The starting design was an antibody Fv modelled against SH3 domain-binding glutamic acid-rich-like protein 3 from Otophysi. Its VH domain lay mainly against a helix bearing both hydrophobic and charged side chains, while VL reached across a neighbouring strand to the target's N-terminus. All structures and outcomes were computed, with each verdict on binding drawn from scoring a predicted interface and none from measurement.

Target: MPIIIYMSSASGSKEIKKQQEAIFRFLDAKHIRYYAKDITLHSFLKAEMREKVGNPSALPPQVFNGSQYCGDYEAFSDAMERRMPLSFFKMDS

Starting design: VH: EVQLVESGGGLVQPGGSLRLSCATSGFTISNNMMSWVRQPPGKALEWLGFIALSSQGSTTEYSASVKGRFSISRDNSQSILYLQMNTLRAEDSATYYCARFDDDIDSFEYWGQGTSVTVSS VL: DIVMTQSPSSLAVSAGEKVTMSCKSSQSRLNGINVEIGLAWYQQKPGQSPKLLIYWEEYRESGVPDRFTGSGSGTDFTLTINGVQAEDLAVYYCKQYDYSHTFGGGTKLELK

In silico complex, binder last:
């Protein structure tokens, strides 16, 4: 299933920008194909992200494998510390 | 069972107006992004626009070919999607389909049977 | 604006043959930071509404036979039918999703 990332290209937050870049760099280094949905392009994408996460306050980045929610940056960072990043992306096996 | 049934097509003169209906069943129309797509006889499919979920403010977007002339709305209590077509031109002659967008696959998984519109003098 | 170009416009093959058809986008989405566009393939049999076959370039919709495969990346995409059957007589459309939707011109499959 495809890796899908909700992201913001126009975020004023340096923290969000760094978080997104960390996830993209990991995927690029592993040659894992992914699709980005930029929530700044249309208001419905931000709502779509929040509905799929199940959190009306969710902020990018938010990561999915197909329809399966993988998590946010904290979950990604935690998986990296545990040396289990592919588990975060639901790609174990 | 998900069903989409278009109606309201017919013959109309250039410059005229027509409202198409798409009766829906088997799902909650206000919780789904809905689109209109047309196909001129013997030609390719053309997407016309969408209406977003009610939770997303029911915002609409249109293709450049129809923006300003067509509008999409819905009646959530009757489960009907509408396409209001104004200032019709000969190039608007087509079969018109309503379709449900699935944001898990970013594609149109359900389509109606279509209704035919002919714009002719 | 995005233009989707399909080729060939039509082809005729015998049942059991392998068919490959092409879809090309005027825009590339190879950079993972850019907004991604979903590529889909639709089948339209004579007198029928379109039916989704492939979404996200390569994933088959539920109920679509294994003989249908989608592939490609960047601007170049293909739909392959491994062992064409009589019921595959249709026009095949690719469609790009970039918050608007753009269909290709279609490839008409005819059986000899």
């Amino acid at each position: 299933m495809p890796i899908i990332i909700y992201m913001s290209s126009a975020s004023g937050s340096k923290e969000i920008k760094k978080q997104q870049e960390a996830i993209f760099r990991f995927l690029d280094a592993k040659h894992i194909r992914y699709y980005a949905k930029d929530i700044t392009l249309h208001s419905f994408l931000k709502a779509e992200m929040r509905e799929k996460v199940g959190n009306p306050s969710a902020l990018p980045p938010q990561v999915f494998n197909g329809s399966q929610y993988c998590g946010d940056y904290e979950a990604f960072s935690d998986a990296m510390e545990r040396r289990m990043p592919l588990s975060f992306f639901k790609m174990d096996s | 069972e998900v069903q989409l049934v278009e109606s309201g097509g017919g013959l109309v003169q250039p410059g005229g107006s027509l409202r198409l209906s798409c009766a829906t069943s088997g799902f909650t129309i206000s919780n789904n992004m809905m689109s209109w797509v047309r196909q001129p006889p013997g030609k390719a499919l053309e997407w016309l626009g969408f209406i977003a979920l009610s939770s997303q403010g029911s915002t609409t977007e249109y293709s450049a070919s129809v923006k300003g002339r067509f509008s999409i709305s819905r009646d959530n209590s009757q489960s009907i999607l509408y396409l209001q077509m104004n200032t019709l031109r000969a190039e608007d002659s087509a079969t018109y389909y309503c379709a449900r967008f699935d944001d898990d696959i970013d594609s149109f998984e359900y389509w109606g049977q279509g209704t035919s519109v002919t714009v002719s003098s | 604006d995005i233009v989707m170009t399909q080729s060939p416009s039509s082809l005729a093959v015998s049942a059991g043959e392998k068919v490959t058809m092409s879809c090309k986008s005027s825009q590339s989405r190879l950079n993972g930071i850019n907004v991604e566009i979903g590529l889909a393939w639709y089948q339209q049999k004579p007198g029928q509404s379109p039916k989704l076959l492939i979404y996200w370039e390569e994933y088959r919709e539920s109920g679509v036979p294994d003989r249908f495969t989608g592939s490609g990346s960047g601007t170049d995409f293909t739909l392959t039918i491994n062992g064409v059957q009589a019921e595959d007589l249709a026009v095949y459309y690719c469609k790009q999703y970039d918050y608007s939707h753009t269909f290709g011109g279609g490839t008409k499959l005819e059986l000899k």

Numbering is sequential along each chain. Binder residues carry the label VH or VL, and unlabelled residues belong to the target. VH Met33, VH Phe50 and VL Tyr99 gathered around Phe44, the aspartates of CDR-H3 paired with Lys37 and Lys52, and CDR-L2 covered Met1, Pro2, Arg33 and Tyr35. This design served as the initial running best.

The first mutant combined VH D103E with VL Y99F. VH Asp103 had formed a salt bridge with Lys52, and VL Tyr99 had rested on Leu41, His42, Phe44 and Leu45. Predicted affinity was lower. The glutamate lost Lys52 but stayed near the like-charged Glu48, and the phenylalanine lost both leucines, so either replacement could have been responsible.

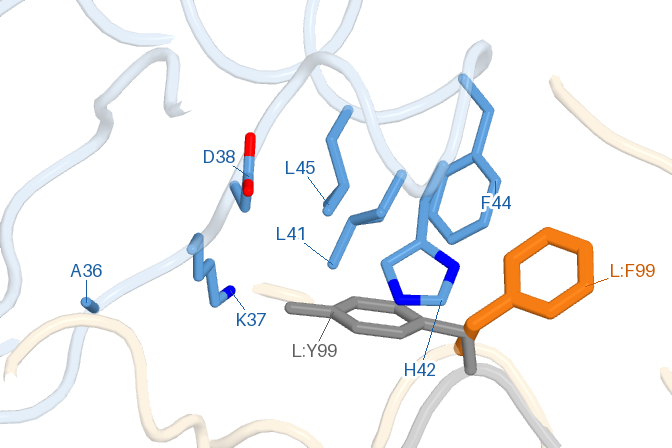
VL Y99F beside Leu41, His42, Phe44 and Leu45, with the old side chain in gray, the new one in orange and target residues in blue. Only one of the repeated predictions is pictured each time, with dashes for its possible hydrogen bonds; the discussion ignores those that don't recur across predictions.

VH D103Y/D104E with VL V35G/Y99N altered both aspartates paired with Lys52, a valine grazing Ala36 and the tyrosine over Phe44. The result was a large predicted loss. Neither salt bridge survived, and VL Asn99 hydrogen-bonded to His42 but left Phe44 and Leu45. Charge pairing and hydrophobic cover had probably suffered together.

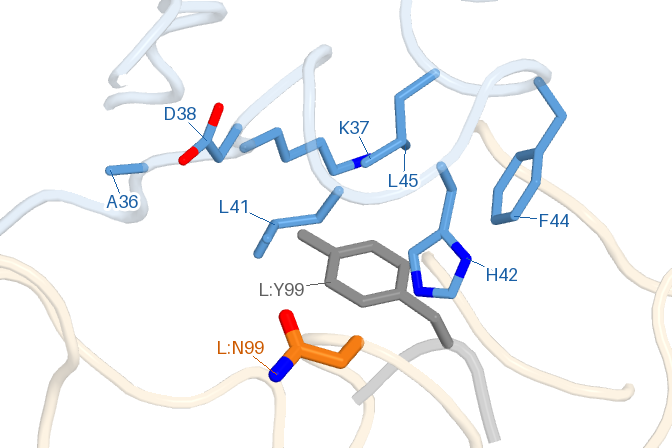
VL Y99N with Leu41, His42, Phe44 and Leu45.

In VH D104N with VL I33W/E36V/Y99F, the original residues had contacted Lys52, Phe24, Tyr35 and the Phe44 patch, respectively. This mutant was far inferior by the score. It could not be placed reliably on the target, leaving no contacts from which to assign a cause.

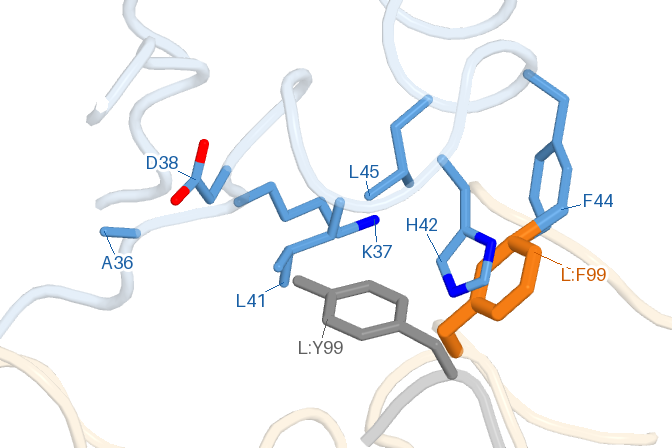
VL Y99F and the target segment from Ala36 to Leu45.

VH F50V with VL Y59R replaced two aromatic rings, one against Phe44 and the other against Met1 and Pro2. The pair was expected to hurt binding. The shorter valine fell away from Phe44, and the arginine retained only Met1, suggesting a cost in nonpolar contact.

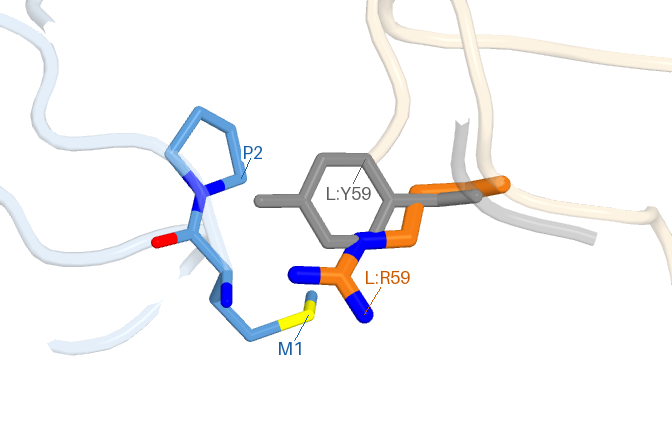
VL Y59R next to Met1 and Pro2.

VL E58Y/Y59G changed a glutamate at the fringe of Arg33 and the same N-terminal contact. It was computed to be unfavorable. VL Tyr58 lay against Met1 and hydrogen-bonded to its backbone, but apparently did not compensate for the ring removed from Pro2.

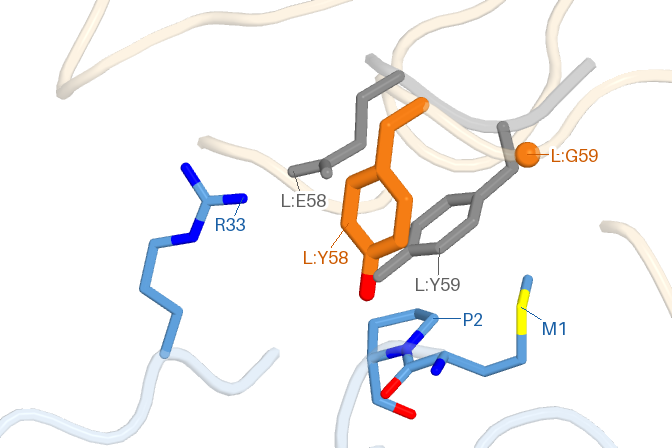
VL E58Y/Y59G with Met1, Pro2 and Arg33.

VH Q56Y with VL Y99V addressed both sides of Phe44. The glutamine had touched Phe44 and Ala47 and hydrogen-bonded to Glu51, while the tyrosine had spanned Leu41 to Leu45. Predicted affinity was higher, and this mutant became the running best. VH Tyr56 extended its contact to Glu48, although the hydrogen bond was absent here, and VL Val99 kept Leu41, His42 and Phe44. A broad ring along the helix and a compact hydrophobic group beside it plausibly fitted better, but their contributions were not separated.

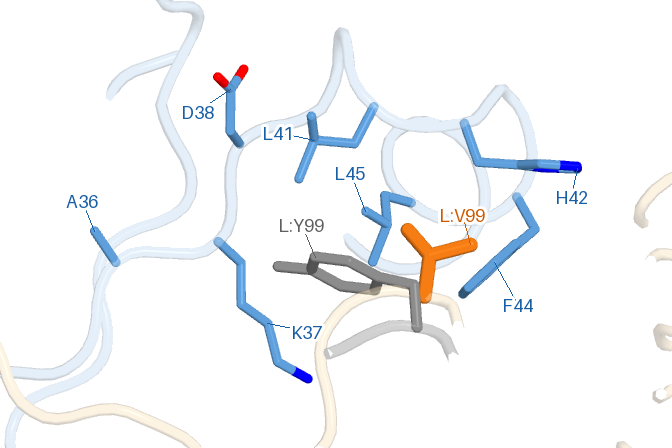
VL Y99V near Leu41, His42, Phe44 and Leu45.

In VL R29L/V35A/Y97L/S100P, only the valine had made substantial contact, with Tyr35 and Ala36, while the tyrosine had skirted Phe44 and Leu45. Predicted affinity was essentially unchanged, so the running best stayed. VL Ala35 shifted toward Tyr34, and VL Asn34 gained hydrogen bonds to Asp28 and Tyr34. Lost packing on Leu41, Phe44 and Lys52 may have offset these additions.

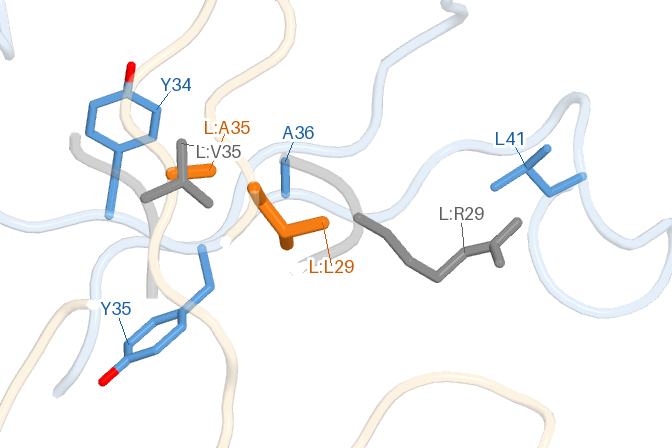
VL R29L/V35A with Tyr34, Tyr35, Ala36 and Leu41.

VL R29L/E57G paired the same noncontacting position with a glutamate that formed a salt bridge to Arg33. A predicted loss followed. Neither new residue engaged the target, making the missing charge pair the likelier cause.

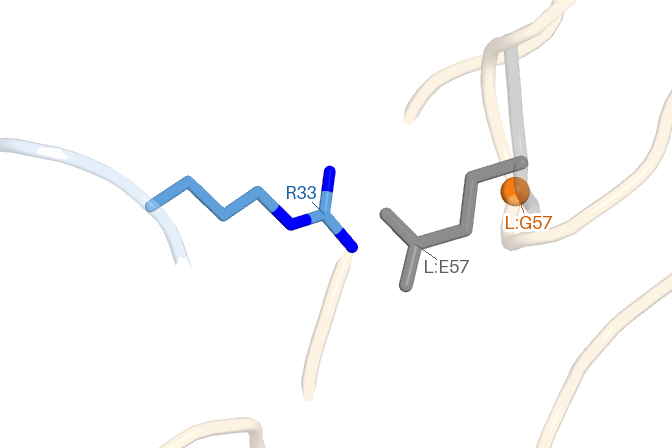
VL E57G beside Arg33.

VH L53R with VL V35A changed a leucine lacking any persistent contact and the valine over Tyr35 and Ala36. The combination was computed to be favorable and became the running best. VH Arg53 formed a salt bridge with Glu51, supplying a positive partner for an acidic stretch of helix. VL Ala35 added Tyr34, and VL Asn34 again engaged Asp28 and Tyr34, perhaps because the smaller neighbour let the loop settle closer.

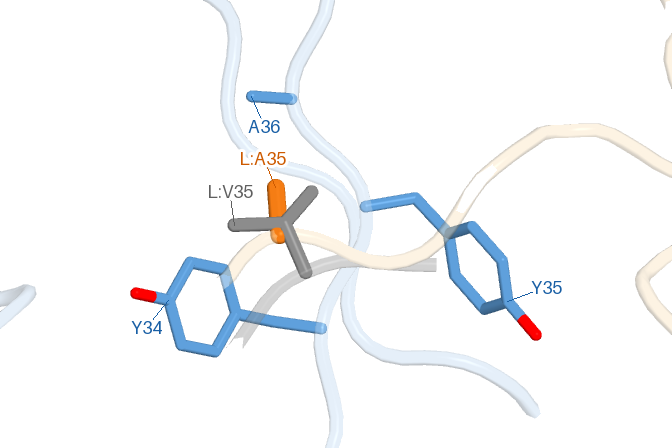
VL V35A against Tyr34, Tyr35 and Ala36.

VH I29L with VL N31Y/G32H/W56I altered three residues without regular contacts and a tryptophan spanning Pro2, Ile4 and Tyr35. These replacements were expected to help, and all four entered the running best. VL His32 settled against Phe24 and Tyr34, with VL Ile33 withdrawing from Phe24. VL Ile56 retained Pro2 and Tyr35, and VH Asp106 gained a hydrogen bond to Tyr35. The added ring and the reduced bulk near Tyr35 may both have contributed.

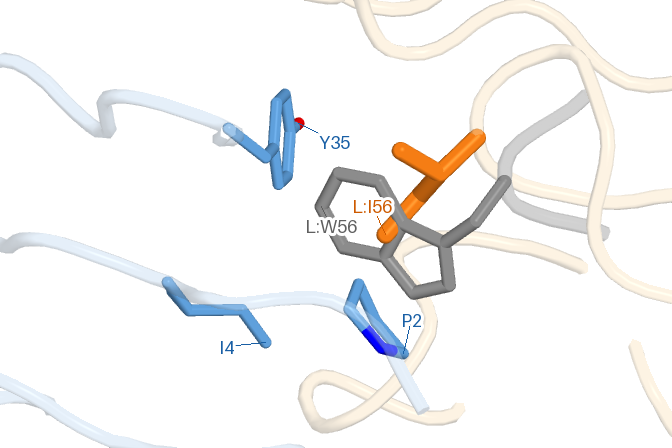
VL W56I with Pro2, Ile4 and Tyr35.

VH D103E/D106T with VL A35V/I56L changed the aspartates paired with Lys52 and Lys37, along with residues touching Tyr34, Pro2 and Tyr35. Predicted affinity was much lower. The two VL positions kept their partners, whereas both salt bridges and the hydrogen bond to Tyr35 disappeared, pointing toward CDR-H3. As before, glutamate at VH position 103 preserved the charge without preserving the pairing.

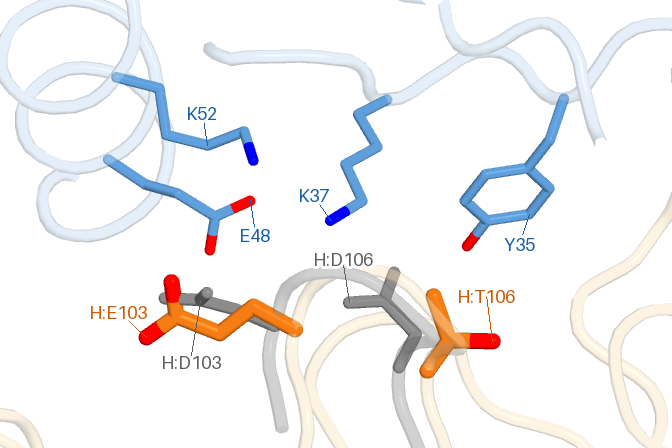
VH D103E/D106T among Tyr35, Lys37, Glu48 and Lys52.

VH F50V/Y56H with VL Y59I/V99W replaced two rings against Phe44, the tyrosine over Met1 and Pro2, and the valine on Leu41. The mutant was inferior by the score. VH His56 hydrogen-bonded to Glu51 but lost Phe44, which VH Val50 only brushed. VL Ile59 lost Met1, and the bulky VL Trp99 reached nothing beyond Leu41. Other residues moved onto Phe44, apparently without making up for the rings.

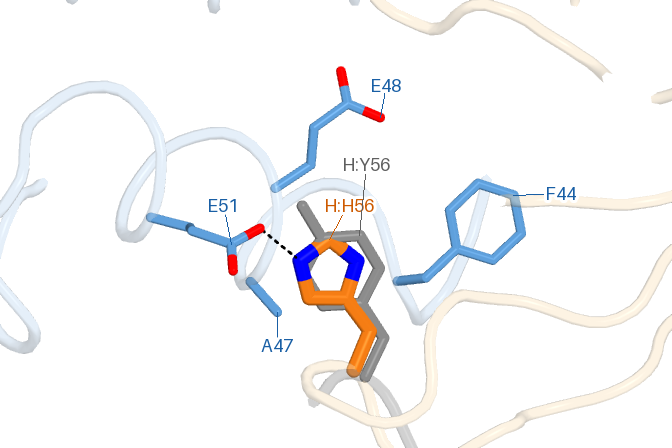
VH Y56H alongside Phe44, Ala47, Glu48 and Glu51.

VL E57T/Y97I exchanged a partner of Arg33 and a tyrosine lying loosely near Tyr35, Phe44 and Leu45. It was computed to be strongly unfavorable. The salt bridge vanished, VL Ile97 made no lasting contact, and VH Asp106 lost Tyr35. Disruption beyond the replaced sites may explain the size of the effect.

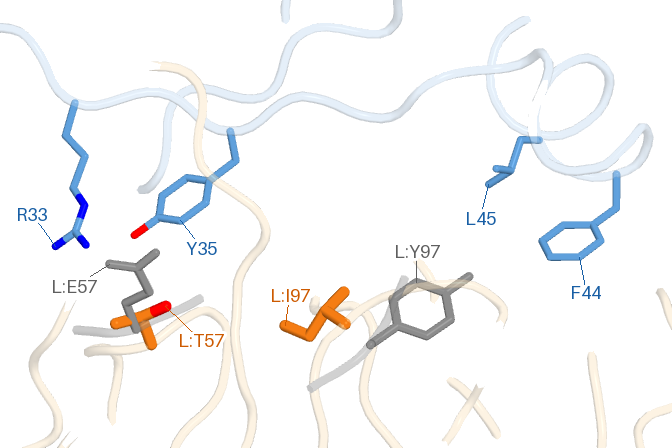
VL E57T/Y97I with Arg33, Tyr35, Phe44 and Leu45.

VL L30A/Y97L combined a noncontacting leucine with that same peripheral tyrosine. There was a predicted loss. Direct contacts changed little, but VL Glu57 lost Arg33 and VL His32 lost Tyr34, suggesting an indirect shift of the loops. Since VL Y97L had also appeared in a neutral mutant, it could not be blamed alone.

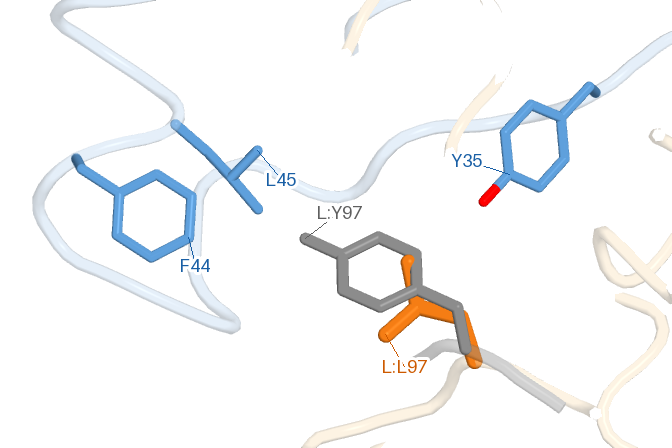
VL Y97L near Tyr35, Phe44 and Leu45.

VL N34Y/E57P replaced an asparagine hydrogen-bonded to Asp28 and Tyr34, together with the glutamate facing Arg33. The pair was expected to hurt. The tyrosine kept the bonds made through its backbone but lost the side-chain bonds to Asp28, and the proline offered Arg33 no partner. Added bulk apparently did not substitute for these polar interactions.

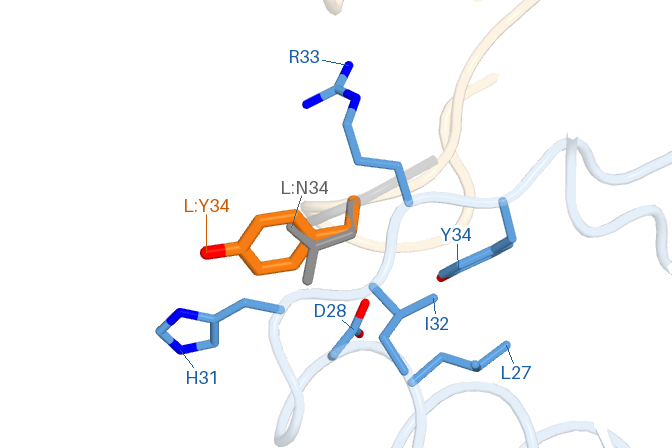
VL N34Y with Asp28, His31, Arg33 and Tyr34.

VH D104E with VL E58D changed the lengths of two acidic side chains, by then paired with Lys52 and Arg33, respectively. Predicted affinity was lower. VL Asp58 kept its salt bridge, while VH Glu104 did not, suggesting that geometry mattered more at Lys52.

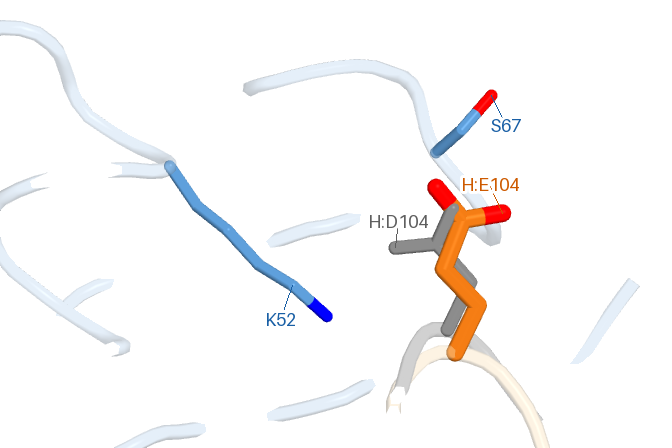
VH D104E beside Lys52 and Ser67.

VL I33G/N34L/I37L/G38R altered the hydrogen-bonding asparagine and three residues in slight contact with Asp28 or Tyr35. This set proved inferior by the score. VL Leu34 touched Phe24, Tyr34 and Ala36 but made none of the former hydrogen bonds. VL Arg38 bonded to the Ala36 backbone yet brought positive charge near Lys37, and VH Asp106 lost Tyr35. Both lost bonds and repulsion were plausible causes.

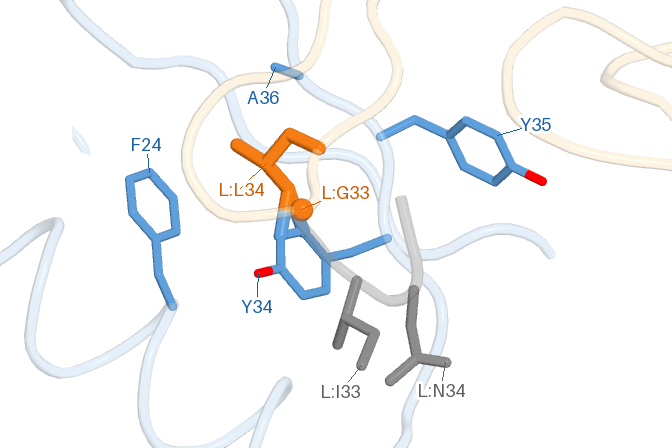
VL I33G/N34L with Phe24, Tyr34, Tyr35 and Ala36, the old binder laid onto the new pose.

VL H32D/L39V/E58D/S100T changed the histidine against Phe24 and Tyr34, the glutamate paired with Arg33, and two noncontacting residues. It was computed to be unfavorable. VL Asp58 again held Arg33, but VL Asp32 left the target and VL Asn34 lost hydrogen bonds to Asp28. A small anion was probably a poor match for the aromatic patch.

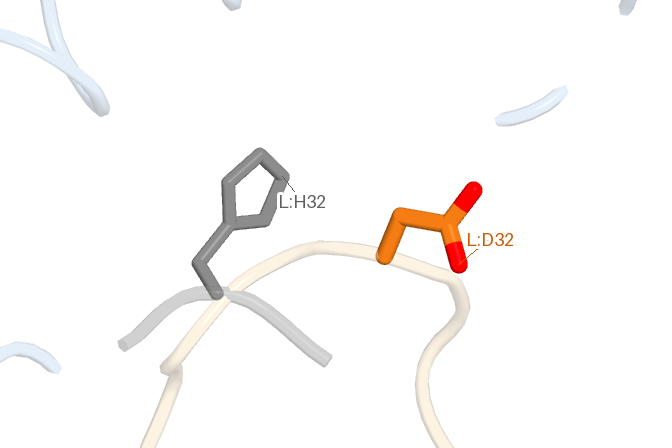
VL H32D with the old binder laid onto the new pose and no target residue close enough to draw.

The best design overall carried VH I29L/L53R/Q56Y and VL N31Y/G32H/V35A/W56I/Y99V. Its predicted affinity was much higher than that of the starting design, and its interface was modelled with confidence.

Final design: VH: EVQLVESGGGLVQPGGSLRLSCATSGFTLSNNMMSWVRQPPGKALEWLGFIARSSYGSTTEYSASVKGRFSISRDNSQSILYLQMNTLRAEDSATYYCARFDDDIDSFEYWGQGTSVTVSS VL: DIVMTQSPSSLAVSAGEKVTMSCKSSQSRLYHINAEIGLAWYQQKPGQSPKLLIYIEEYRESGVPDRFTGSGSGTDFTLTINGVQAEDLAVYYCKQYDVSHTFGGGTKLELK

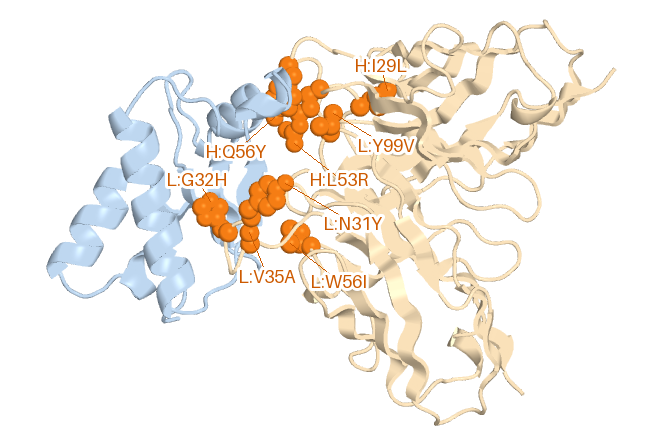
The whole final complex, with the target in pale blue, the binder in pale orange and side chains differing from the start as orange spheres.

Because every mutant carried several replacements, the preferences at single positions remained inferences. On the helix, the predictions favored aromatic rings at VH positions 50 and 56 against Phe44, a compact valine at VL position 99 beside Leu41, and arginine at VH position 53 opposite Glu51. They favored aspartates at VH positions 103 and 104 for Lys52, and at 106 for Lys37 and Tyr35. Across the rest of the site, they favored glutamate at VL position 57 for Arg33, with either acid able to pair from position 58. The preferred VL residues also included histidine at 32 against Phe24 and Tyr34, asparagine at 34 for hydrogen bonds to Asp28, alanine at 35, isoleucine at 56, and tyrosine at 59 over Met1 and Pro2. The changes to avoid, by these predictions, were lengthening or neutralizing the CDR-H3 aspartates, removing the charge of VL Glu57, stripping rings from Phe44 or the N-terminus, and trading the hydrogen bonds of VL Asn34 for hydrophobic bulk.